Side-chain swaps in a nanobody against a Thiohalophilus thioredoxin-like protein

The target was a thioredoxin-like protein from Thiohalophilus: MKLQLLIAGQLPSCLETRDVWQSVCAQHGVGLEIIEVEDEHGQAMIDKLGIKSFPVLLADGKIRAVGRPDPQHAADILQNLLIS

The starting nanobody, numbered sequentially along its chain, was: QVQLVETGGGLVQAGGSLRLSCAASGNISSAIVLGWYRQAPGKQRELVAAIALFGFTKYADSVQGRFTISRDNAKNAVYLQMNSLTPEDTAVYFCNARFSNANNPGAEEHYWGQGTQVTVSS

Modelled complex:
């Protein structure tokens, strides 16, 4: 399972959510790729998936979570994704 | 490198119980998911039960409420308690350990046991 977090770099909500997902993924031994919306890769994902708000978590190229989960909610999301 | 060995299979009458054990020769405490799969003759291998690193579980609909997966990191083992068995549970049961690759997040490693036969007679 390939996890990617798409963020709009300097937004406080994106930075806070990045920190949550990075911590939760590390605790579960799972890799996470951070993708900036301003990069070529980020722009291509926005166009392909019609993404209009940030941050967005993707698993295997599909949107799986949006918004700002707290650490426990993010852990629950991650564990559900791992066993699906 | 991990080697997995299943034990506890056998012949049991319908309504009976069995407990499968999976012993590992390598450390499985960091496996992101441990699971039990089964394959009946002529069918595809299917997930029976999975347990994530911090205890989230998933069960196939057909076994929900009858089967319980557990892990014991101190014993380097994973278990499947099977209750209220029916002939439809007859299959070879396989243990699986899944590891993340931190250097290549899309590339996961799976380790499989050789399987143990479970046969449920009416």
């Amino acid at each position: 399972m390939k996890l990617q977090l798409l963020i709009a770099g300097q937004l406080p909500s994106c930075l806070e959510t990045r920190d949550v997902w990075q911590s939760v993924c590390a605790q579960h031994g799972v890799g996470l790729e951070i993708i900036e919306v301003e990069d070529e890769h980020g722009q291509a994902m926005i166009d392909k998936l019609g993404i209009k708000s940030f941050p967005v978590l993707l698993a295997d190229g599909k949107i799986r979570a949006v918004g700002r989960p707290d650490p426990q909610h993010a852990a629950d999301i991650l564990q559900n994704l791992l066993i699906s | 490198q991990v080697q997995l060995v299943e034990t506890g299979g056998g012949l049991v009458q319908a309504g009976g119980s069995l407990r499968l054990s999976c012993a590992a020769s390598g450390n499985i405490s960091s496996a992101i998911v441990l699971g039990w799969y089964r394959q009946a003759p002529g069918k595809q291998r299917e997930l029976v039960a999975a347990i994530a690193l911090f205890g989230f579980t998933k069960y196939a609909d057909s076994v929900q409420g009858r089967f319980t997966i557990s892990r014991d990191n101190a014993k380097n083992a994973v278990y499947l308690q099977m209750n209220s068995l029916t002939p439809e549970d007859t299959a070879v049961y396989f243990c699986n350990a899944r590891f993340s690759n931190a250097n290549n997040p899309g590339a996961e490693e799976h380790y499989w046991g050789q399987g143990t036969q479970v046969t449920v007679s009416s």

All structures and effects on binding here were predicted by computation, and none was measured.

1. Swapping arginine 98 to leucine in the nanobody's CDR3 weakened predicted binding. A positive charge gave way to a hydrophobic side chain, but neither version could be placed reliably on the target, so no contact explained the loss.

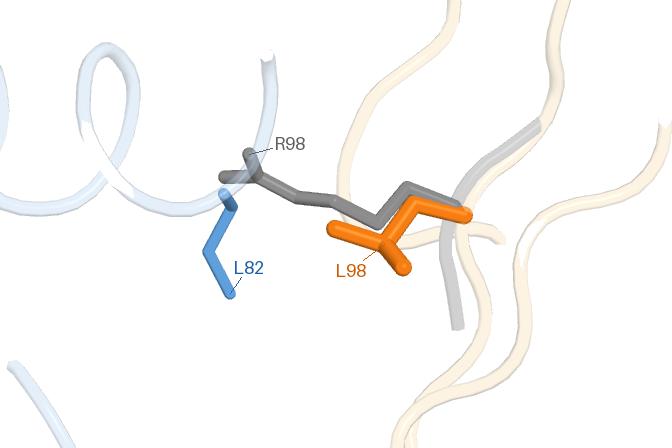
Arginine 98 (gray) to leucine (orange) near target Leu82 (blue), with the old binder overlaid on the new pose. These views use one predicted model apiece and draw its polar contacts as dashes; the text counts only contacts that most of the models share.

2. Glycine 106 to aspartate, also in CDR3, was expected to hurt. Aspartate adds a negative charge and restricts the backbone more than glycine, though with the binding mode uncertain, neither effect could be blamed.

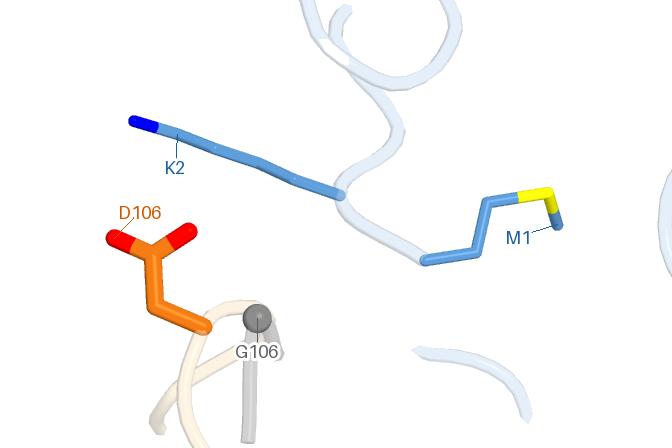
Glycine 106 to aspartate, with target Met1 and Lys2.

3. Phenylalanine 56 to isoleucine in CDR2, together with arginine 98 to methionine, left predicted affinity about the same. There was still no dependable pose, and the swaps could have been individually neutral or could have offset each other. Neither was kept.

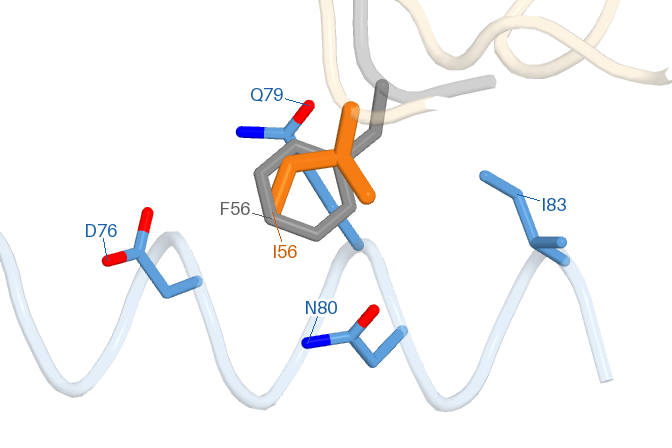
Phenylalanine 56 to isoleucine, with target Asp76, Gln79, Asn80 and Ile83.

4. With leucine 53 to asparagine and lysine 58 to phenylalanine, predicted affinity decreased. One CDR2 position became polar and the other aromatic, but the complex was too uncertain to suggest which mattered.

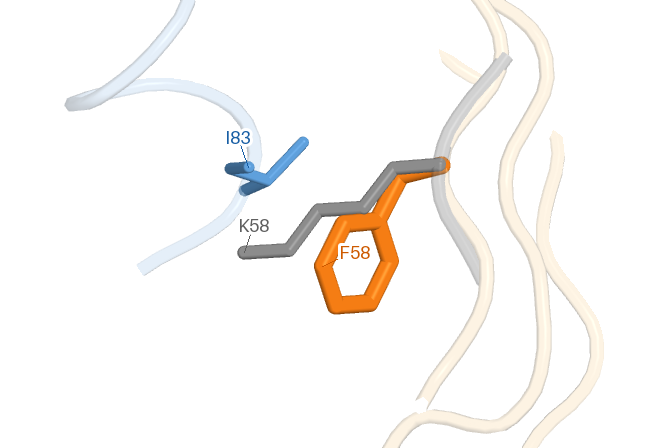
Lysine 58 to phenylalanine near target Ile83, with the old binder overlaid on the new pose.

5. Arginine 98 to phenylalanine gave weaker predicted binding. Like leucine, the aromatic ring was a poorer choice than arginine, again with no trustworthy contacts to say why.

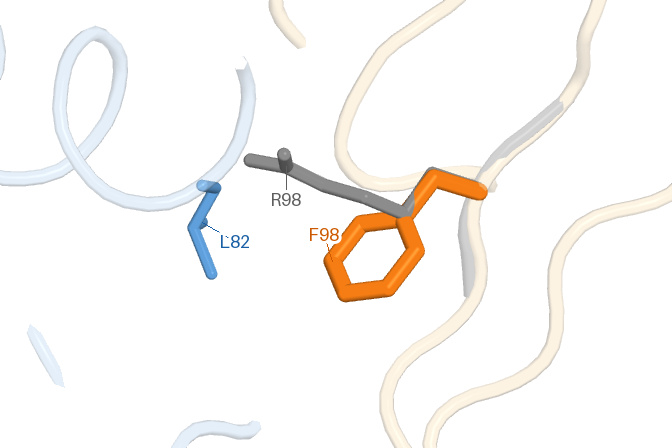
Arginine 98 to phenylalanine near target Leu82, with the old binder overlaid on the new pose.

6. In CDR1, isoleucine 32 to asparagine was expected to hurt. Trading a branched hydrocarbon for a polar amide left the nanobody's placement unresolved, and the starting sequence remained the best design so far.

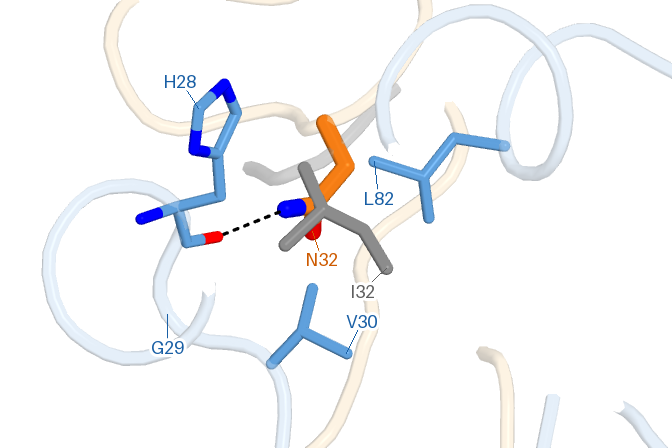
Isoleucine 32 to asparagine, with target His28, Gly29, Val30 and Leu82.

7. Asparagine 104 to lysine in CDR3 greatly increased predicted affinity. The nanobody now took up a well-defined pose, yet its new lysine made no consistent contact with the target. The added charge or a change in the loop's preferred shape may have acted indirectly, but the contacts did not explain the gain. This mutant became the best design so far.

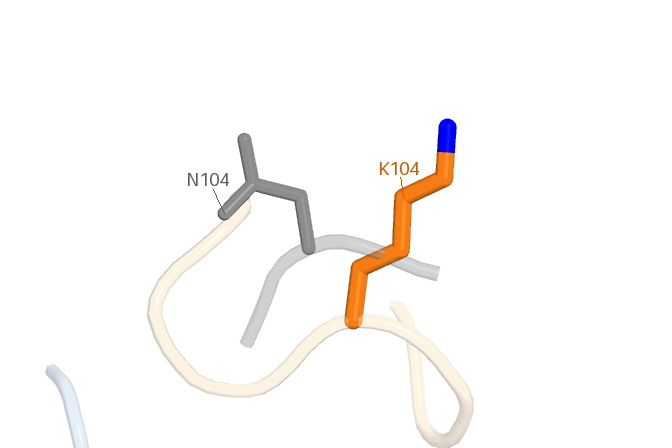
Asparagine 104 to lysine, with no target residue near enough to draw.

8. Lysine 58 to isoleucine in CDR2 made predicted binding far weaker. Lys58 had rested against target Ile83, and after the swap the whole pose became uncertain. Lysine offers a flexible hydrocarbon stem with a charged tip that can stay in water, an arrangement that the shorter, branched isoleucine perhaps could not reproduce.

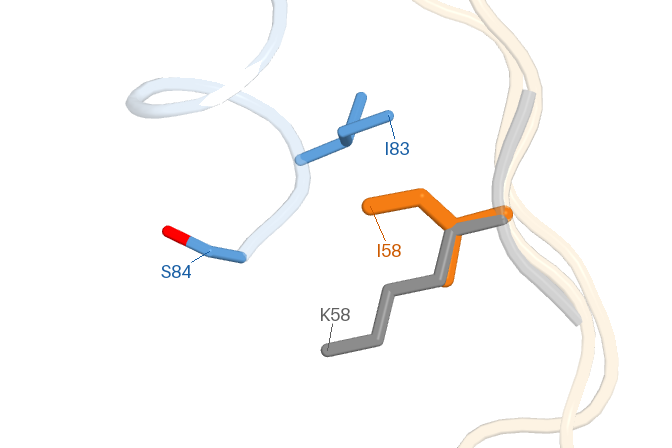
Lysine 58 to isoleucine near target Ile83 and Ser84, with the mutant overlaid on the earlier pose.

9. Leucine 53 to phenylalanine in CDR2, combined with alanine 102 to proline in CDR3, was expected to help. Leu53 had reached only target His28, whereas Phe53 also met Leu78, Gln79 and Leu82, bridging two helical stretches of the target. Pro102 lay against target Gly29, as alanine had.

   Nearby, nanobody Phe54 gained contact with target Ala75 and Gln79, and nanobody Ser100 formed a hydrogen bond to the backbone of target Gly31. A larger ring covering the target's leucines was a plausible explanation, although this mutant alone could not separate the swaps. Both were carried forward.

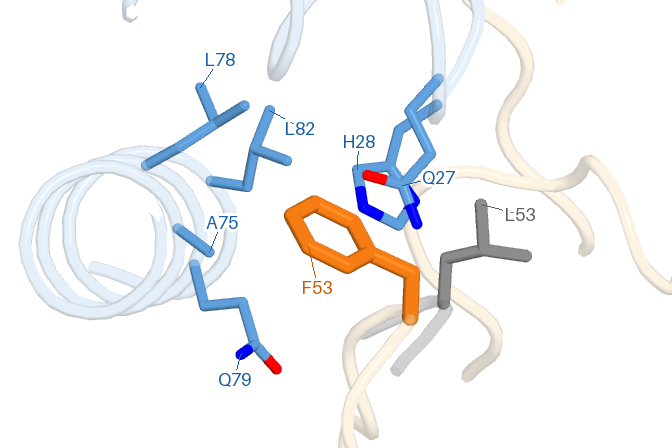
Leucine 53 to phenylalanine, with target His28, Leu78, Gln79 and Leu82.

10. After phenylalanine 54 to threonine in CDR2, predicted affinity decreased sharply. Phe54 had touched target His28, Ala75 and Gln79 while its backbone hydrogen-bonded to Gln79. Threonine still touched and hydrogen-bonded to Gln79 but reached neither of the others.

    The effects spread: nanobody Ala52 lost its contact with that glutamine, and nanobody Gly55 lost its backbone hydrogen bond to it. Target Ile83 now met nanobody Ala50 and Phe56 instead of Val33. The ring therefore seemed to help seat the whole loop.

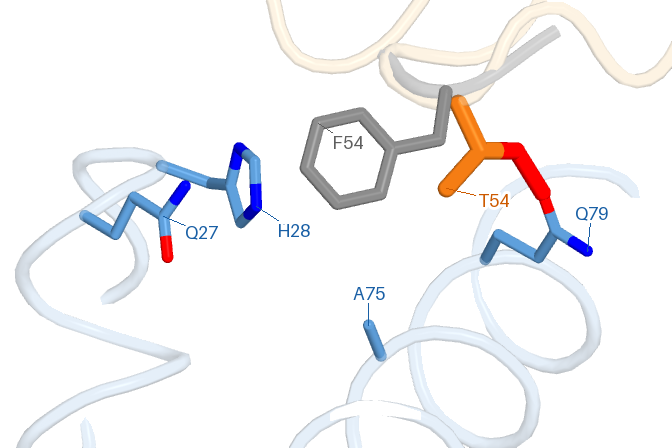
Phenylalanine 54 to threonine, with target Gln27, His28, Ala75 and Gln79.

11. Serine 30 to asparagine in CDR1 and serine 100 to glycine in CDR3 together strengthened predicted binding. Position 30 only grazed target His28 before and after. Ser100 had contacted target Val30 and hydrogen-bonded to the backbone of target Gly31, while Gly100 merely brushed target Gly29.

    The gain thus came despite lost contacts. Glycine may have let CDR3 adopt a more comfortable backbone shape, but neither swap was tested alone. The pair joined the best design so far.

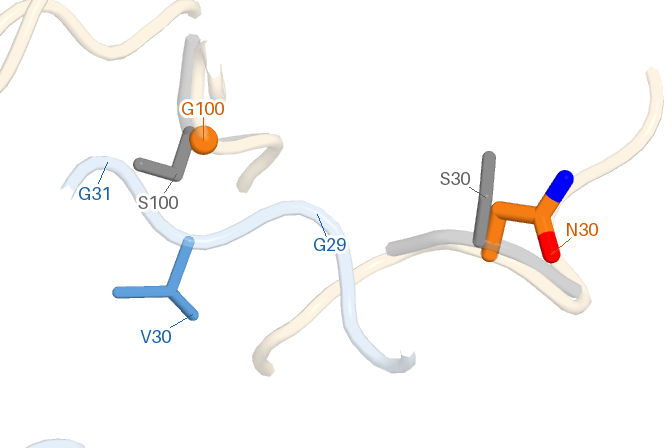
Serine 100 to glycine and serine 30 to asparagine, with target Gly29, Val30 and Gly31.

12. Returning phenylalanine 53 to leucine decreased predicted affinity. Leucine kept target His28 but gave up Leu78, Gln79 and Leu82, and nanobody Phe54 no longer lay against target Ala75 and Gln79. Because the nanobody's Pro102 stayed in place, this mutant isolated the value of the ring, which apparently both covered the target helix and positioned its neighbor.

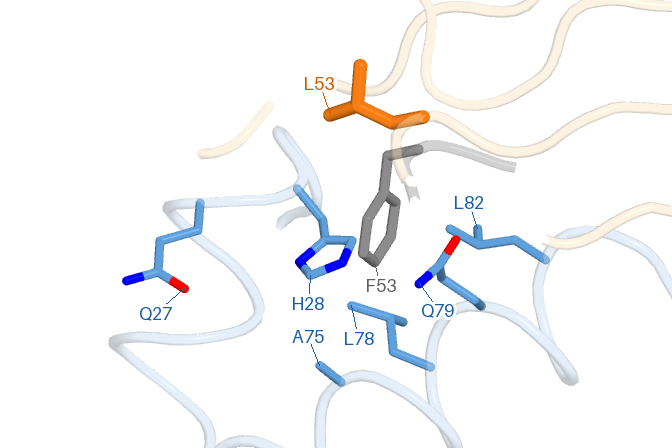
Phenylalanine 53 to leucine, with target His28, Ala75, Leu78, Gln79 and Leu82.

13. Glutamate 108 to tyrosine in CDR3 was expected to hurt. Tyrosine retained a hydrogen bond to the backbone of target Met1 and added packing against target Met1 and Leu82. Nanobody Ile32 also picked up target His28 and Val30, and nanobody Pro105 reached target Lys2. These extra contacts did not account for the result, so glutamate's negative charge or its ease of hydration may have mattered more.

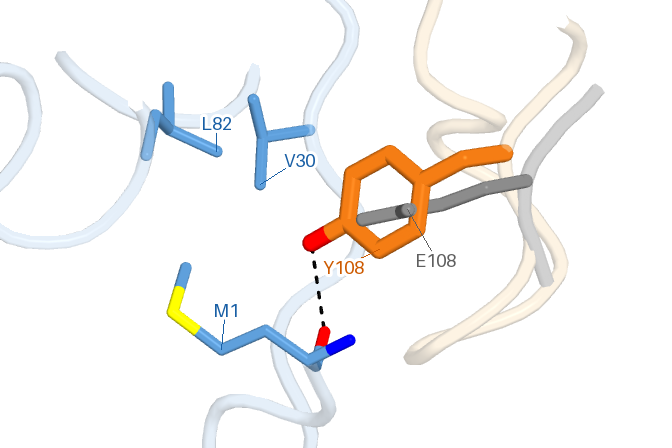
Glutamate 108 to tyrosine, with target Met1, Val30 and Leu82.

14. With phenylalanine 53 to tyrosine, predicted binding was much weaker. Tyr53 held on to target His28 but lost Leu78, Gln79 and Leu82, while nanobody Phe54 gained a contact with target Gln27. Tyrosine differs only by a hydroxyl, which probably did not fit, or was costly to bury, beside the target's leucines.

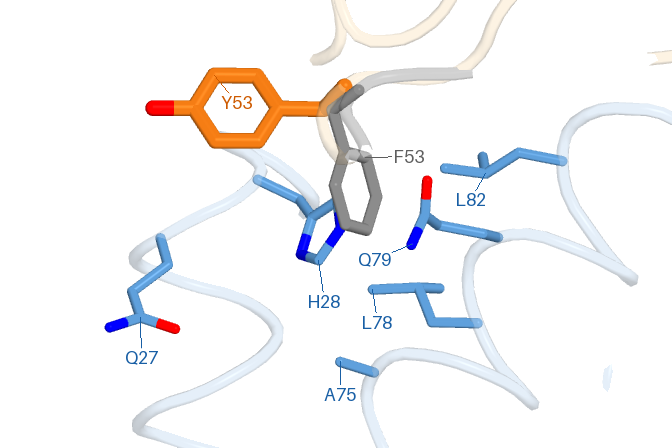
Phenylalanine 53 to tyrosine, with target Gln27, His28, Leu78, Gln79 and Leu82.

15. Pairing phenylalanine 54 to asparagine with proline 105 to glutamate decreased predicted affinity. Asn54 kept the packing and backbone hydrogen bond with target Gln79 but lost target His28 and Ala75. In CDR3, Pro105 had lain across target Gly31, Leu32 and Glu33, whereas glutamate met only Glu33, bringing two negative charges together. Lost packing and repulsion were both plausible causes, and their shares could not be separated.

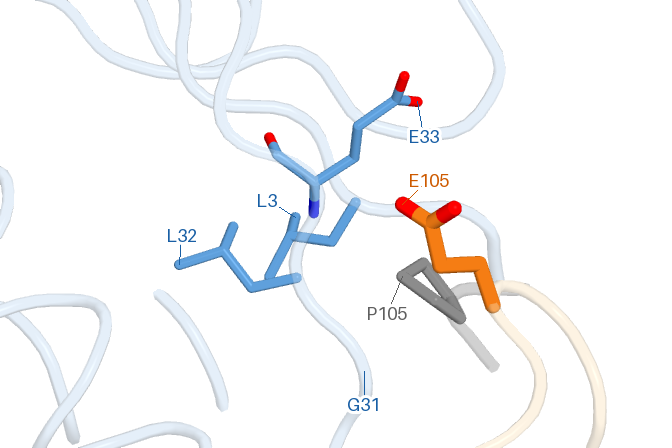
Proline 105 to glutamate, with target Leu3, Gly31, Leu32 and Glu33.

16. Isoleucine 32 to valine plus phenylalanine 53 to leucine weakened predicted binding. The smaller Val32 still reached target Leu82. Leu53 again touched only target His28, and nanobody Phe54 again lost its packing against target Ala75 and Gln79. The resemblance to mutant 12 suggested that position 53 was enough to explain the loss, with no sign of rescue by valine.

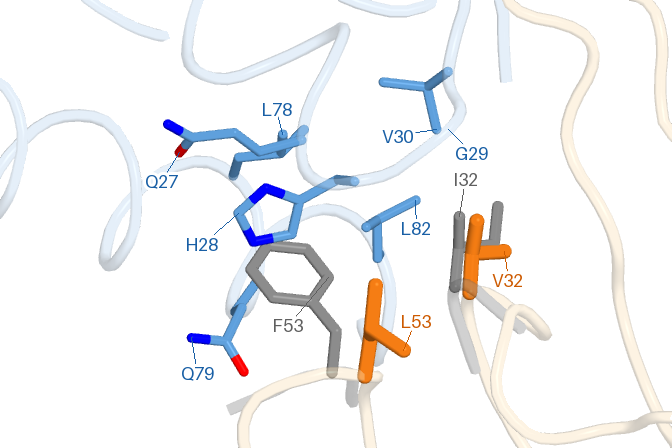
Phenylalanine 53 to leucine and isoleucine 32 to valine, with target His28, Leu78, Gln79 and Leu82.

17. Glycine 55 to valine and phenylalanine 56 to valine, adjacent in CDR2, were expected to hurt badly. Gly55 had made a backbone hydrogen bond to target Gln79, which Val55 only skimmed. Val56 kept its own backbone bond and its contacts with target Gln79 and Asn80 but lost Asp76, and nanobody Phe54 lost target Ala75. Valine may have distorted a turn that suited glycine, covered less of the helix than phenylalanine, or both.

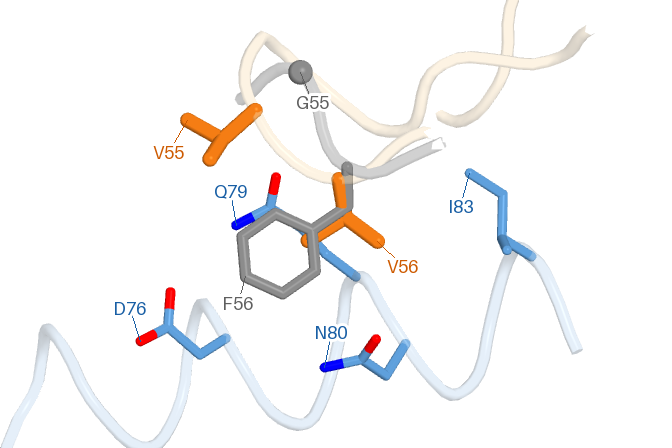
Glycine 55 to valine and phenylalanine 56 to valine, with target Asp76, Gln79, Asn80 and Ile83.

18. Isoleucine 32 to tyrosine with arginine 98 to isoleucine caused a large decrease in predicted affinity. Both original residues had engaged target Leu82, Ile32 by packing and Arg98 through a hydrogen bond to its backbone. The mutant could no longer be positioned with confidence. Tyrosine may have crowded the site, and isoleucine's side chain cannot donate a hydrogen bond, but neither swap could be singled out.

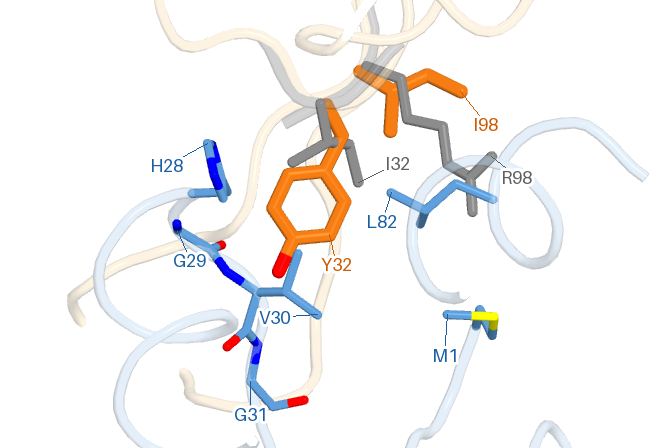
Isoleucine 32 to tyrosine and arginine 98 to isoleucine near target His28, Val30 and Leu82, with the mutant overlaid on the earlier pose.

The best design overall was mutant 11, with a confidently modelled interface and far stronger predicted binding than the start. It carried serine 30 to asparagine, leucine 53 to phenylalanine, serine 100 to glycine, alanine 102 to proline and asparagine 104 to lysine.

Its sequence was: QVQLVETGGGLVQAGGSLRLSCAASGNISNAIVLGWYRQAPGKQRELVAAIAFFGFTKYADSVQGRFTISRDNAKNAVYLQMNSLTPEDTAVYFCNARFGNPNKPGAEEHYWGQGTQVTVSS

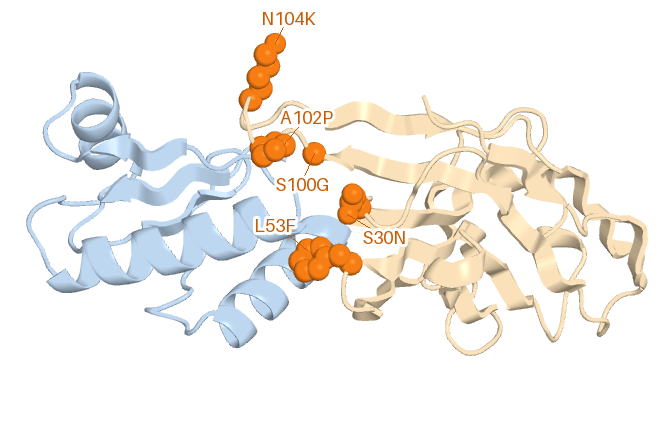
The final complex, with the target pale blue, the nanobody pale orange and side chains that differ from the start as orange spheres.

Against this target, the predictions favored an aromatic CDR2 laid over the helical surface formed by His28 and Ala75 through Ile83. Nanobody position 53 did best with phenylalanine, which reached target Leu78 and Leu82 where leucine and tyrosine did not. Phenylalanine was also preferred at 54, followed in the loop by Gly55 and Phe56, and these three backbones hydrogen-bonded to target Gln79. Around that core, nanobody Ile32, Val33 and Arg98 held target Leu82, while nanobody Val33 and Lys58 met target Ile83.

In CDR3, the favored design followed the target's loop and strand. Nanobody Asn101 formed a backbone-to-backbone hydrogen bond with target Gly29, nanobody Pro102 and Pro105 supplied compact packing, and nanobody Glu108 bonded to the backbone of target Met1. The nanobody's Lys104 brought the largest predicted gain without a lasting contact, while its Asn30 and Gly100 were supported only as a pair.

The predictions argued against polar replacements at nanobody positions 53 and 54, isoleucine at 58, leucine or phenylalanine at 98, and tyrosine at 108, despite its added contacts. With less certainty, since the swaps came in pairs, they also disfavored valines at 55 and 56, a bulky ring at 32, and a negative charge at 105 facing target Glu33.